Student: The target is a DUF6174 domain-containing protein from Leptothrix ochracea: MKPIHGWAFSTLLFLLTSCGGSAAPAVPPTTWPAVTDRASAGARWAALGIRSYRFTLHTTCFCLPEEDIVITVQSGSMVSAIYALSGQAVPASRVSTLVATSVEGLLALIDSAAARPAAVLNVTYHPSLGYPQSMYIDWVQNMADDEFGYTVVNLTML

The starting nanobody is: QVQLVESGGGLVQPGGSLRLSCAASGFTLDDYSMAWFRQAPGKEREGVSWLAGFIGFATYVDSVKDRFTISRHNANNTVYLQMNMLKPEDTAIYYCAAKEGLGLSSDESKYDYWGQGTQVTVSS

Here is the predicted structure of the unmutated complex.
Amino acid sequence: MKPIHGWAFSTLLFLLTSCGGSAAPAVPPTTWPAVTDRASAGARWAALGIRSYRFTLHTTCFCLPEEDIVITVQSGSMVSAIYALSGQAVPASRVSTLVATSVEGLLALIDSAAARPAAVLNVTYHPSLGYPQSMYIDWVQNMADDEFGYTVVNLTML
Amino acid sequence: QVQLVESGGGLVQPGGSLRLSCAASGFTLDDYSMAWFRQAPGKEREGVSWLAGFIGFATYVDSVKDRFTISRHNANNTVYLQMNMLKPEDTAIYYCAAKEGLGLSSDESKYDYWGQGTQVTVSS
């Protein structure tokens, strides 16, 4: 008898018994091409109509260390911002100086950076959902301490 | 010509508030990183707060992080430092500084333009 039991172990379990997340994510149509640029990213995000979600914003710069911030958006508006490690609420006065508080805000920031002649801009987008996953900007070429960036860590729909 | 002019310093009791202003001319705030530095009597000058140009990202040294807020108002080309819950150890001359680009640095030698400074005194 062939030992198909090894494959039965795989099949037996794990994939069939996995629970999905607490809520079904929005799923783009299978015929949509992968997002590759700013225009397709914005169109994809808008078409999916995702208005409630949570994400972690990681900021990168040659500057003081910054704690990651978890942002919750409901019905298109930020409803909370908390520091990821301490769990403390970000003060309202500090919220006004965040790079953005929504995916739409991050897209607008990318547009502002792209409009500036001295900026070197690199952006990656989630290939299915279109939200910007990372931005990296260097303002003055060949200056080592003039970089600024962010990453979106764990975007989950609510 | 580039100029930075601070104002809003003064004498205040512990627990009080002040708002410093830094009026900039000769450049647009969107293209510059702005910082507040301070120098207490007998101490080296230290960075306090930073604001990255059009991005609007701000950061602070830990000792002021929940008490001070940097902001800007593009219509009047002015940067503000709102200082709340002031302590005697906040007593210093406060300087506004600017450098082109988006990088934020605690190294004061990176800043090309400086204001004259404004005195903040917190005493009981």
């Amino acid at each position: 008898m062939k030992p198909i039991h090894g494959w039965a172990f795989s099949t037996l379990l794990f994939l069939l018994t996995s629970c999905g997340g607490s809520a079904a994510p929005a799923v783009p149509p299978t015929t949509w091409p992968a997002v590759t640029d700013r225009a397709s990213a914005g169109a994809r995000w808008a078409a999916l109509g995702i208005r409630s979600y949570r994400f972690t914003l990681h900021t990168t710069c040659f500057c003081l260390p910054e704690e990651d911030i978890v942002i919750t958006v409901q019905s298109g508006s930020m409803v909370s911002a908390i520091y990821a490690l301490s769990g403390q609420a970000v003060p309202a006065s500090r919220v006004s100086t965040l790079v953005a508080t929504s995916v739409e805000g991050l897209l607008a920031l990318i547009d502002s950076a792209a409009a500036r002649p001295a900026a070197v801009l690199n952006v990656t987008y989630h290939p299915s959902l279109g939200y910007p996953q990372s931005m990296y900007i260097d303002w003055v070429q060949n200056m080592a301490d003039d970089e600024f960036g962010y990453t979106v860590v764990n975007l989950t729909m609510l | 010509q580039v100029q930075l002019v601070e104002s809003g310093g003064g004498l205040v009791q512990p627990g009080g508030s002040l708002r410093l202003s830094c009026a900039a001319s000769g450049f647009t705030l969107d293209d510059y990183s702005m910082a507040w530095f301070r120098q207490a009597p007998g101490k080296e000058r230290e960075g306090v707060s930073w604001l990255a140009g059009f991005i609007g990202f701000a950061t602070y040294v830990d000792s002021v992080k929940d008490r001070f807020t940097i902001s800007r108002h593009n219509a009047n080309n002015t940067v503000y430092l709102q200082m709340n819950m002031l302590k005697p150890e906040d007593t210093a001359i406060y300087y506004c500084a600017a450098k082109e680009g988006l990088g934020l640095s605690s190294d004061e030698s990176k800043y090309d333009y400086w204001g004259q400074g404004t005195q903040v005194t917190v005493s009981s």

Numbering each chain sequentially, how does the binder sit?

Tutor: All structures and binding effects here are computed, not measured. In CDR2, F54, I55 and F57 cover a largely hydrophobic target patch including V99, L109 and F148. CDR1's D30 and D31 form salt bridges with target R116, while CDR3 reaches target W139 and D146. This design is our first reference.

Student: Does A58Q do anything to binding at all?

Tutor: Yes, it greatly weakens predicted binding. Binder A58 rests against target T97, and its backbone hydrogen-bonds to target R94 and T97. Glutamine may be too bulky there, and the variant cannot be placed reliably.

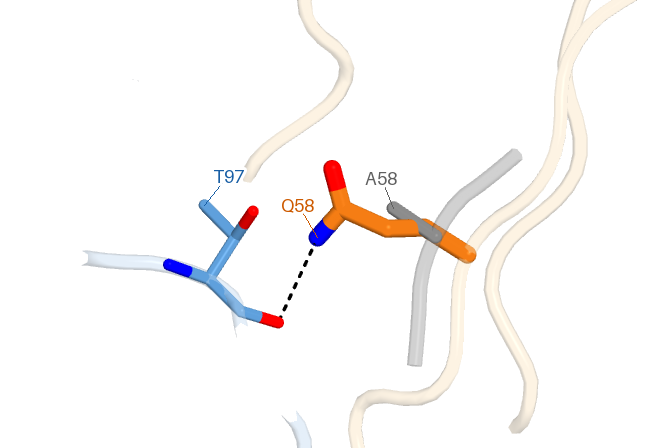
A58Q beside target T97, with the old side chain gray, the new one orange and the target blue. Here and below, any dashes link polar atoms that lie close in one sampled model; the text goes by what most predictions agree on, which may be fewer bonds.

Student: Would S33T/I55V/F57Y help or hurt the interaction?

Tutor: Hurt, badly, in the prediction. Binder S33 has no steady contact, whereas I55 and F57 both touch target V99 and F148. With no dependable complex, this round cannot single out a culprit.

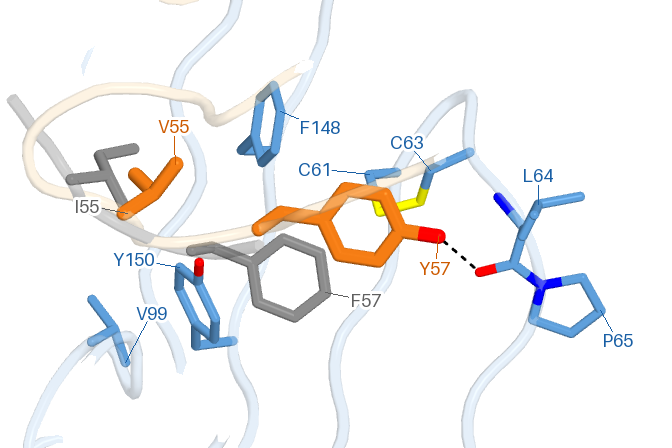
F57Y and I55V near target C61, V99 and F148.

Student: F57M: good idea or bad idea?

Tutor: Bad idea; predicted binding drops sharply. The binder's ring lies against target T59, E66, V99 and F148. Flexible methionine yields no convincing fit, perhaps because it lacks that broad, flat surface.

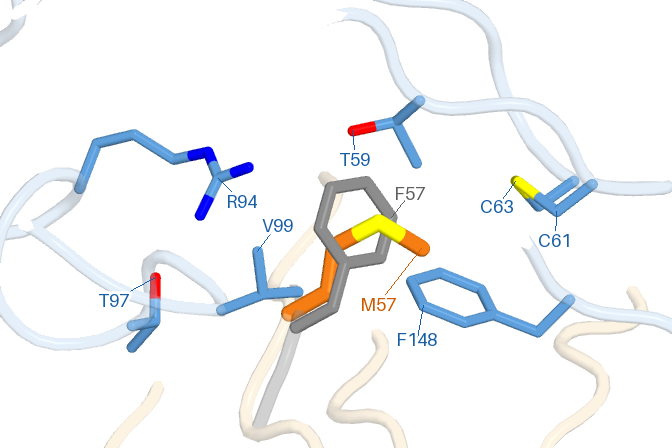
F57M among target T59, V99 and F148.

Student: Does I55L/F57M/L104M change anything?

Tutor: Yes, modelled binding is far weaker, and the placement is uncertain. Binder L104 only grazes target F62 and C63, but I55 and F57 sit on the hydrophobic patch. F57M, already harmful alone, could explain the loss.

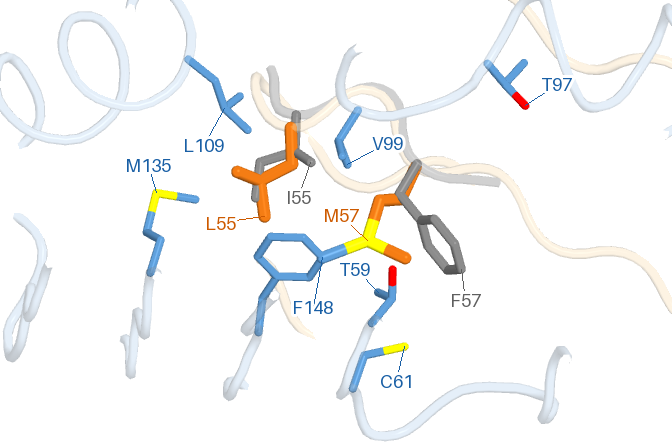
F57M and I55L near target V99, L109 and F148.

Student: Would I55V alone help or hurt?

Tutor: Neither, really, as predicted, so the reference stays. The shorter valine loses target I137 but keeps V99, L109 and F148, apparently enough hydrophobic contact.

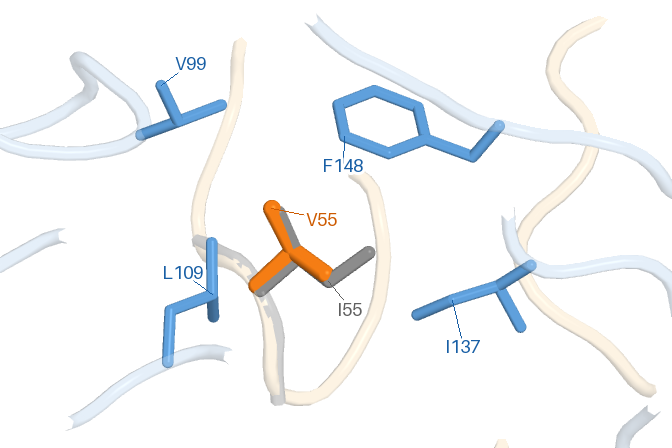
I55V with target V99, L109, I137 and F148.

Student: Is F54L a good idea?

Tutor: A bad one; computed binding falls steeply. Binder F54 nestles against target L109, S112, A113 and R116. Leucine gives no trustworthy arrangement, suggesting that a smaller hydrophobic side chain cannot span this surface.

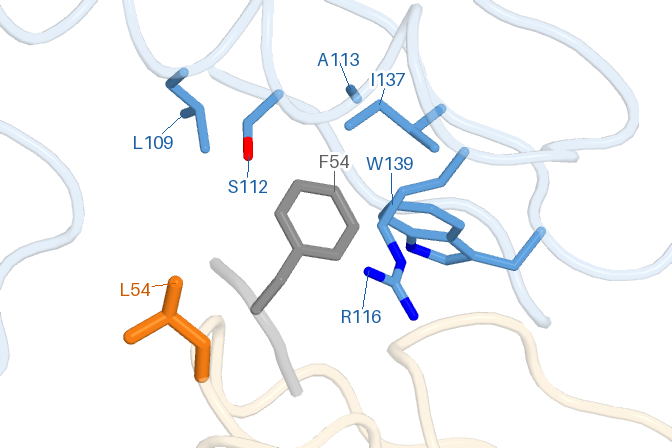
F54L beside target L109, S112, A113 and R116.

Student: Does D30E/F57Y/L104M do anything to binding?

Tutor: Yes, it strengthens predicted binding and becomes the reference. Binder E30 keeps the salt bridge to target R116. Y57 retains ring packing, adds target C61 and L98, and hydrogen-bonds to target E66. M104 settles against target C61, C63 and F148, with a backbone hydrogen bond to F62.

In exchange, binder I55 loses target V99, binder T59 its hydrogen bond to target E66, and binder K99 its salt bridge to target D146. No substitution earns the credit alone; F57Y and L104M each appear in an earlier losing combination.

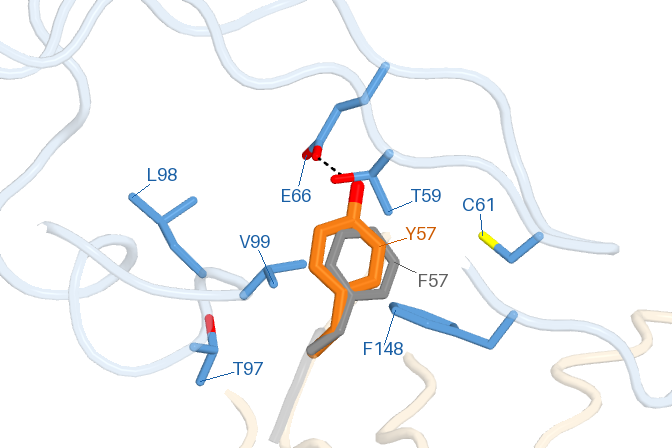
F57Y among target C61, E66, L98 and F148.

Student: Would adding F54L/Y57V/G103A help or hurt?

Tutor: Hurt, heavily, with no reliable complex predicted. The binder gives up aromatic packing at 54 and 57, and alanine may constrain position 103, whose backbone hydrogen-bonds to target D146. F54L alone might suffice.

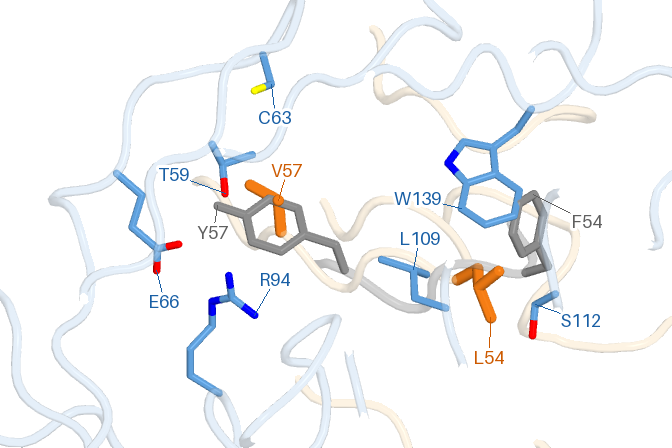
Y57V and F54L near target E66, L109 and W139.

Student: And L102N, good idea or bad?

Tutor: Bad; expected binding plunges. Binder L102 contacts target I137, W139 and F148, and its backbone bonds to D146. Polar asparagine probably suits those hydrophobic neighbours poorly, and no clear binding mode emerges.

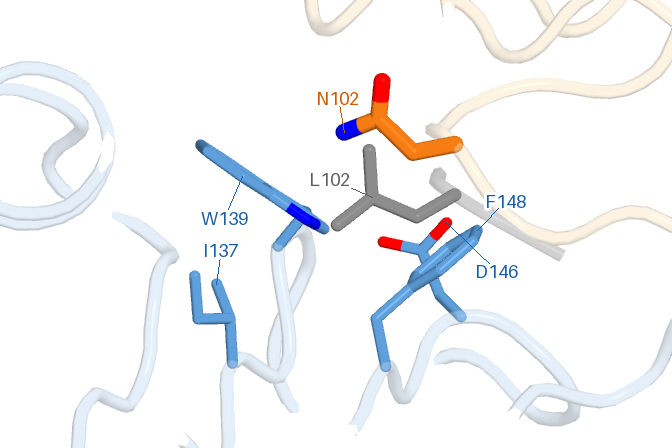
L102N with target I137, W139, D146 and F148.

Student: Does I55Y/G56I/E100Q make a difference?

Tutor: Yes, predicted binding is much weaker, with no settled placement. Binder I55 meets target L109 and F148, while G56 and E100 only brush the target. Extra bulk may crowd CDR2, though the effects cannot be separated.

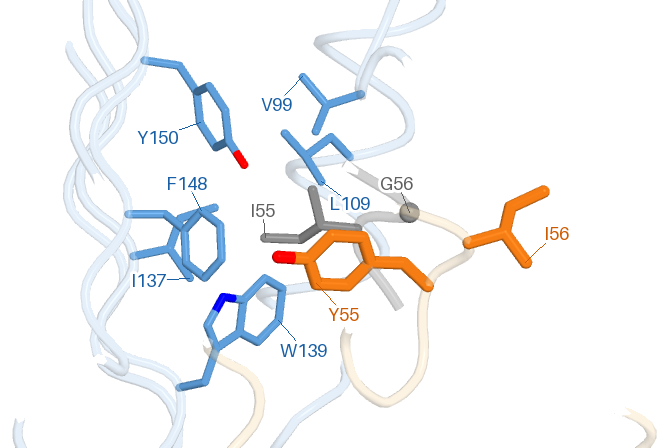
I55Y and G56I near target V99, L109 and F148.

Student: Would E100Y help or hurt?

Tutor: Help, the prediction says, and it is carried into the reference. Binder E100 hardly reaches target V140, M143 and D146. Tyrosine lies against target W139 and V140 and hydrogen-bonds to W139, plausibly putting an underused position to work.

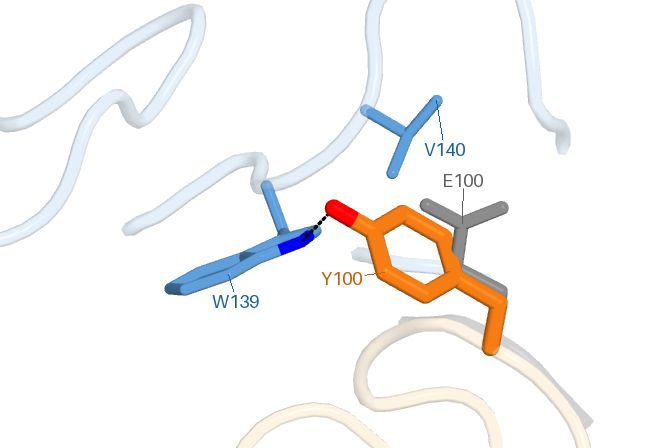
E100Y beside target W139 and V140.

Student: A58S: good idea or bad idea?

Tutor: Bad idea; modelled binding drops a long way. Serine keeps the backbone bond to target R94 and still touches T97, but the backbone-to-backbone bond with T97 gives way to another hydrogen bond. Binder Y57 also gains target R94 and loses C61. Backbone pairing may matter, though these small shifts don't fully explain the loss.

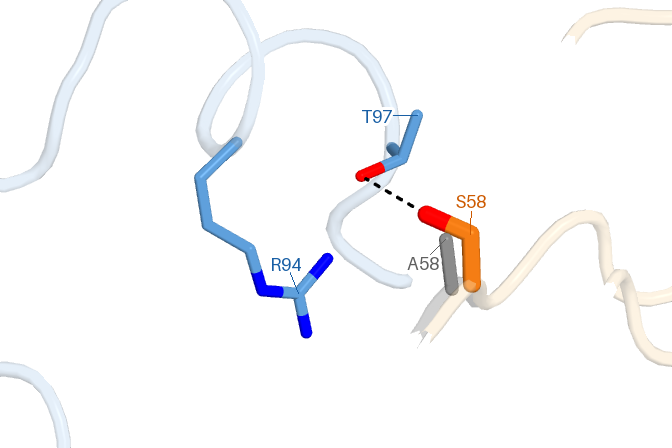
A58S beside target R94 and T97.

Student: Does I55T/Y100F/L102M affect binding?

Tutor: Yes, it is predicted to weaken it severely, leaving the new contacts uncertain. Threonine brings polarity toward target L109 and F148, phenylalanine lacks the hydroxyl that may bond to target W139, and methionine reshapes the contact with target I137. Any could contribute.

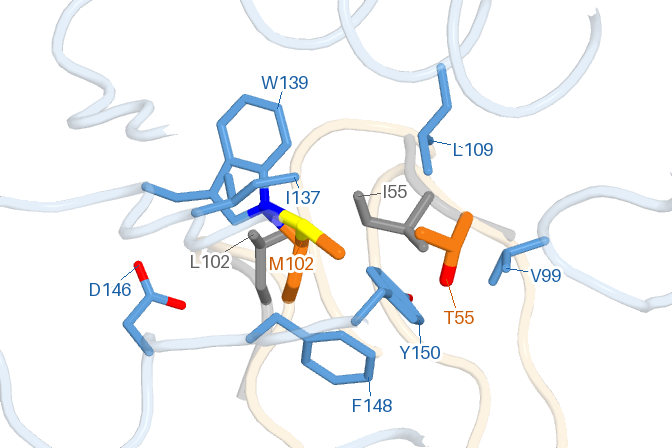
L102M and I55T near target L109, I137, W139 and F148.

Student: Would I55Q/Y57H/G101E help or hurt?

Tutor: Hurt, greatly; no credible complex is predicted. Binder positions 55 and 57 become more polar against target F148, and G101E adds negative charge near target D146. Either explanation is only an inference.

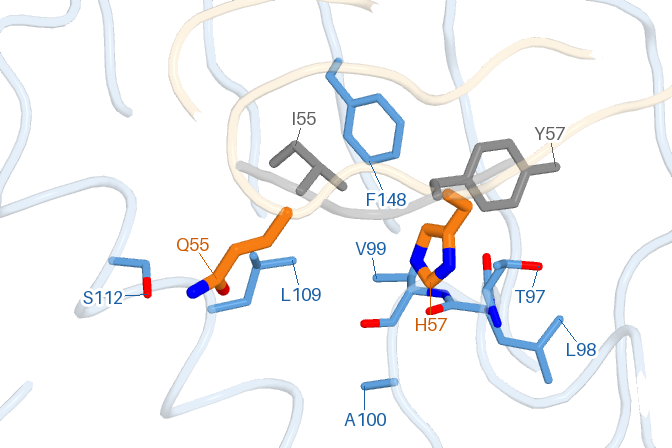
Y57H and I55Q, laid onto the earlier design's pose, near target V99, L109 and F148.

Student: Is L51V/Y57H/G101Y a good idea?

Tutor: No, computed binding is far poorer, and the placement is unresolved. Binder L51 and G101 scarcely meet the target, whereas Y57 packs extensively and bonds to target E66. Histidine is a suspect, but so is bulk replacing glycine.

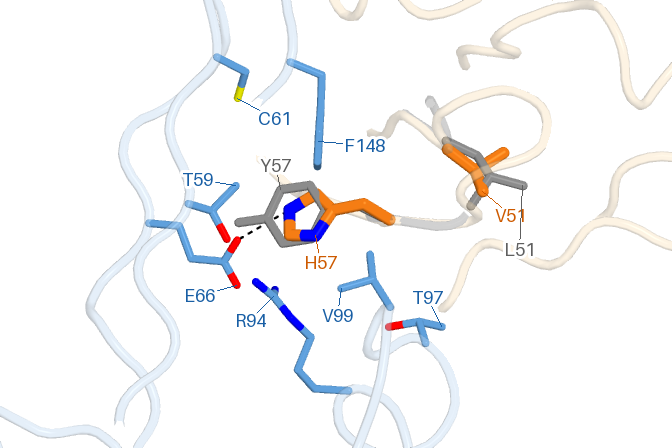
Y57H and L51V near target E66, T97 and F148.

Student: Which design comes out best overall?

Tutor: The one carrying D30E/F57Y/E100Y/L104M. Its predicted binding is far better than the starting design's, with moderate confidence in the interface: QVQLVESGGGLVQPGGSLRLSCAASGFTLEDYSMAWFRQAPGKEREGVSWLAGFIGYATYVDSVKDRFTISRHNANNTVYLQMNMLKPEDTAIYYCAAKYGLGMSSDESKYDYWGQGTQVTVSS

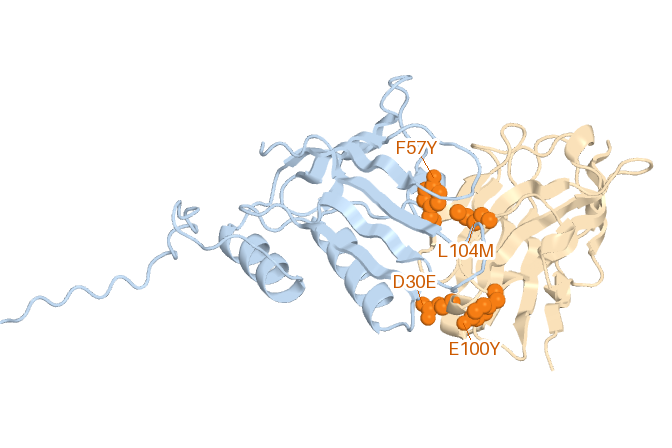
The final complex, target pale blue and binder pale orange, with side chains that differ from the start as orange spheres.

Student: So what does this target want from a binder?

Tutor: The predictions favor aromatic rings at binder 54 and 57, a compact hydrophobic residue such as isoleucine or valine at 55, and alanine at 58, paired with the backbone of target T97. In CDR3, they favor tyrosine at 100 and leucine at 102, both against target W139. The best design also has acidic E30 facing target R116, the G103 backbone bonded to target D146, and M104 against target C61 and C63, though none is tested alone.

They argue against trading the CDR2 rings for nonaromatic side chains, enlarging 58 even to serine, or putting a polar residue like asparagine at 102. Bulky or polar replacements at 55 and the loss of loop glycines also look risky, on the evidence of combinations only.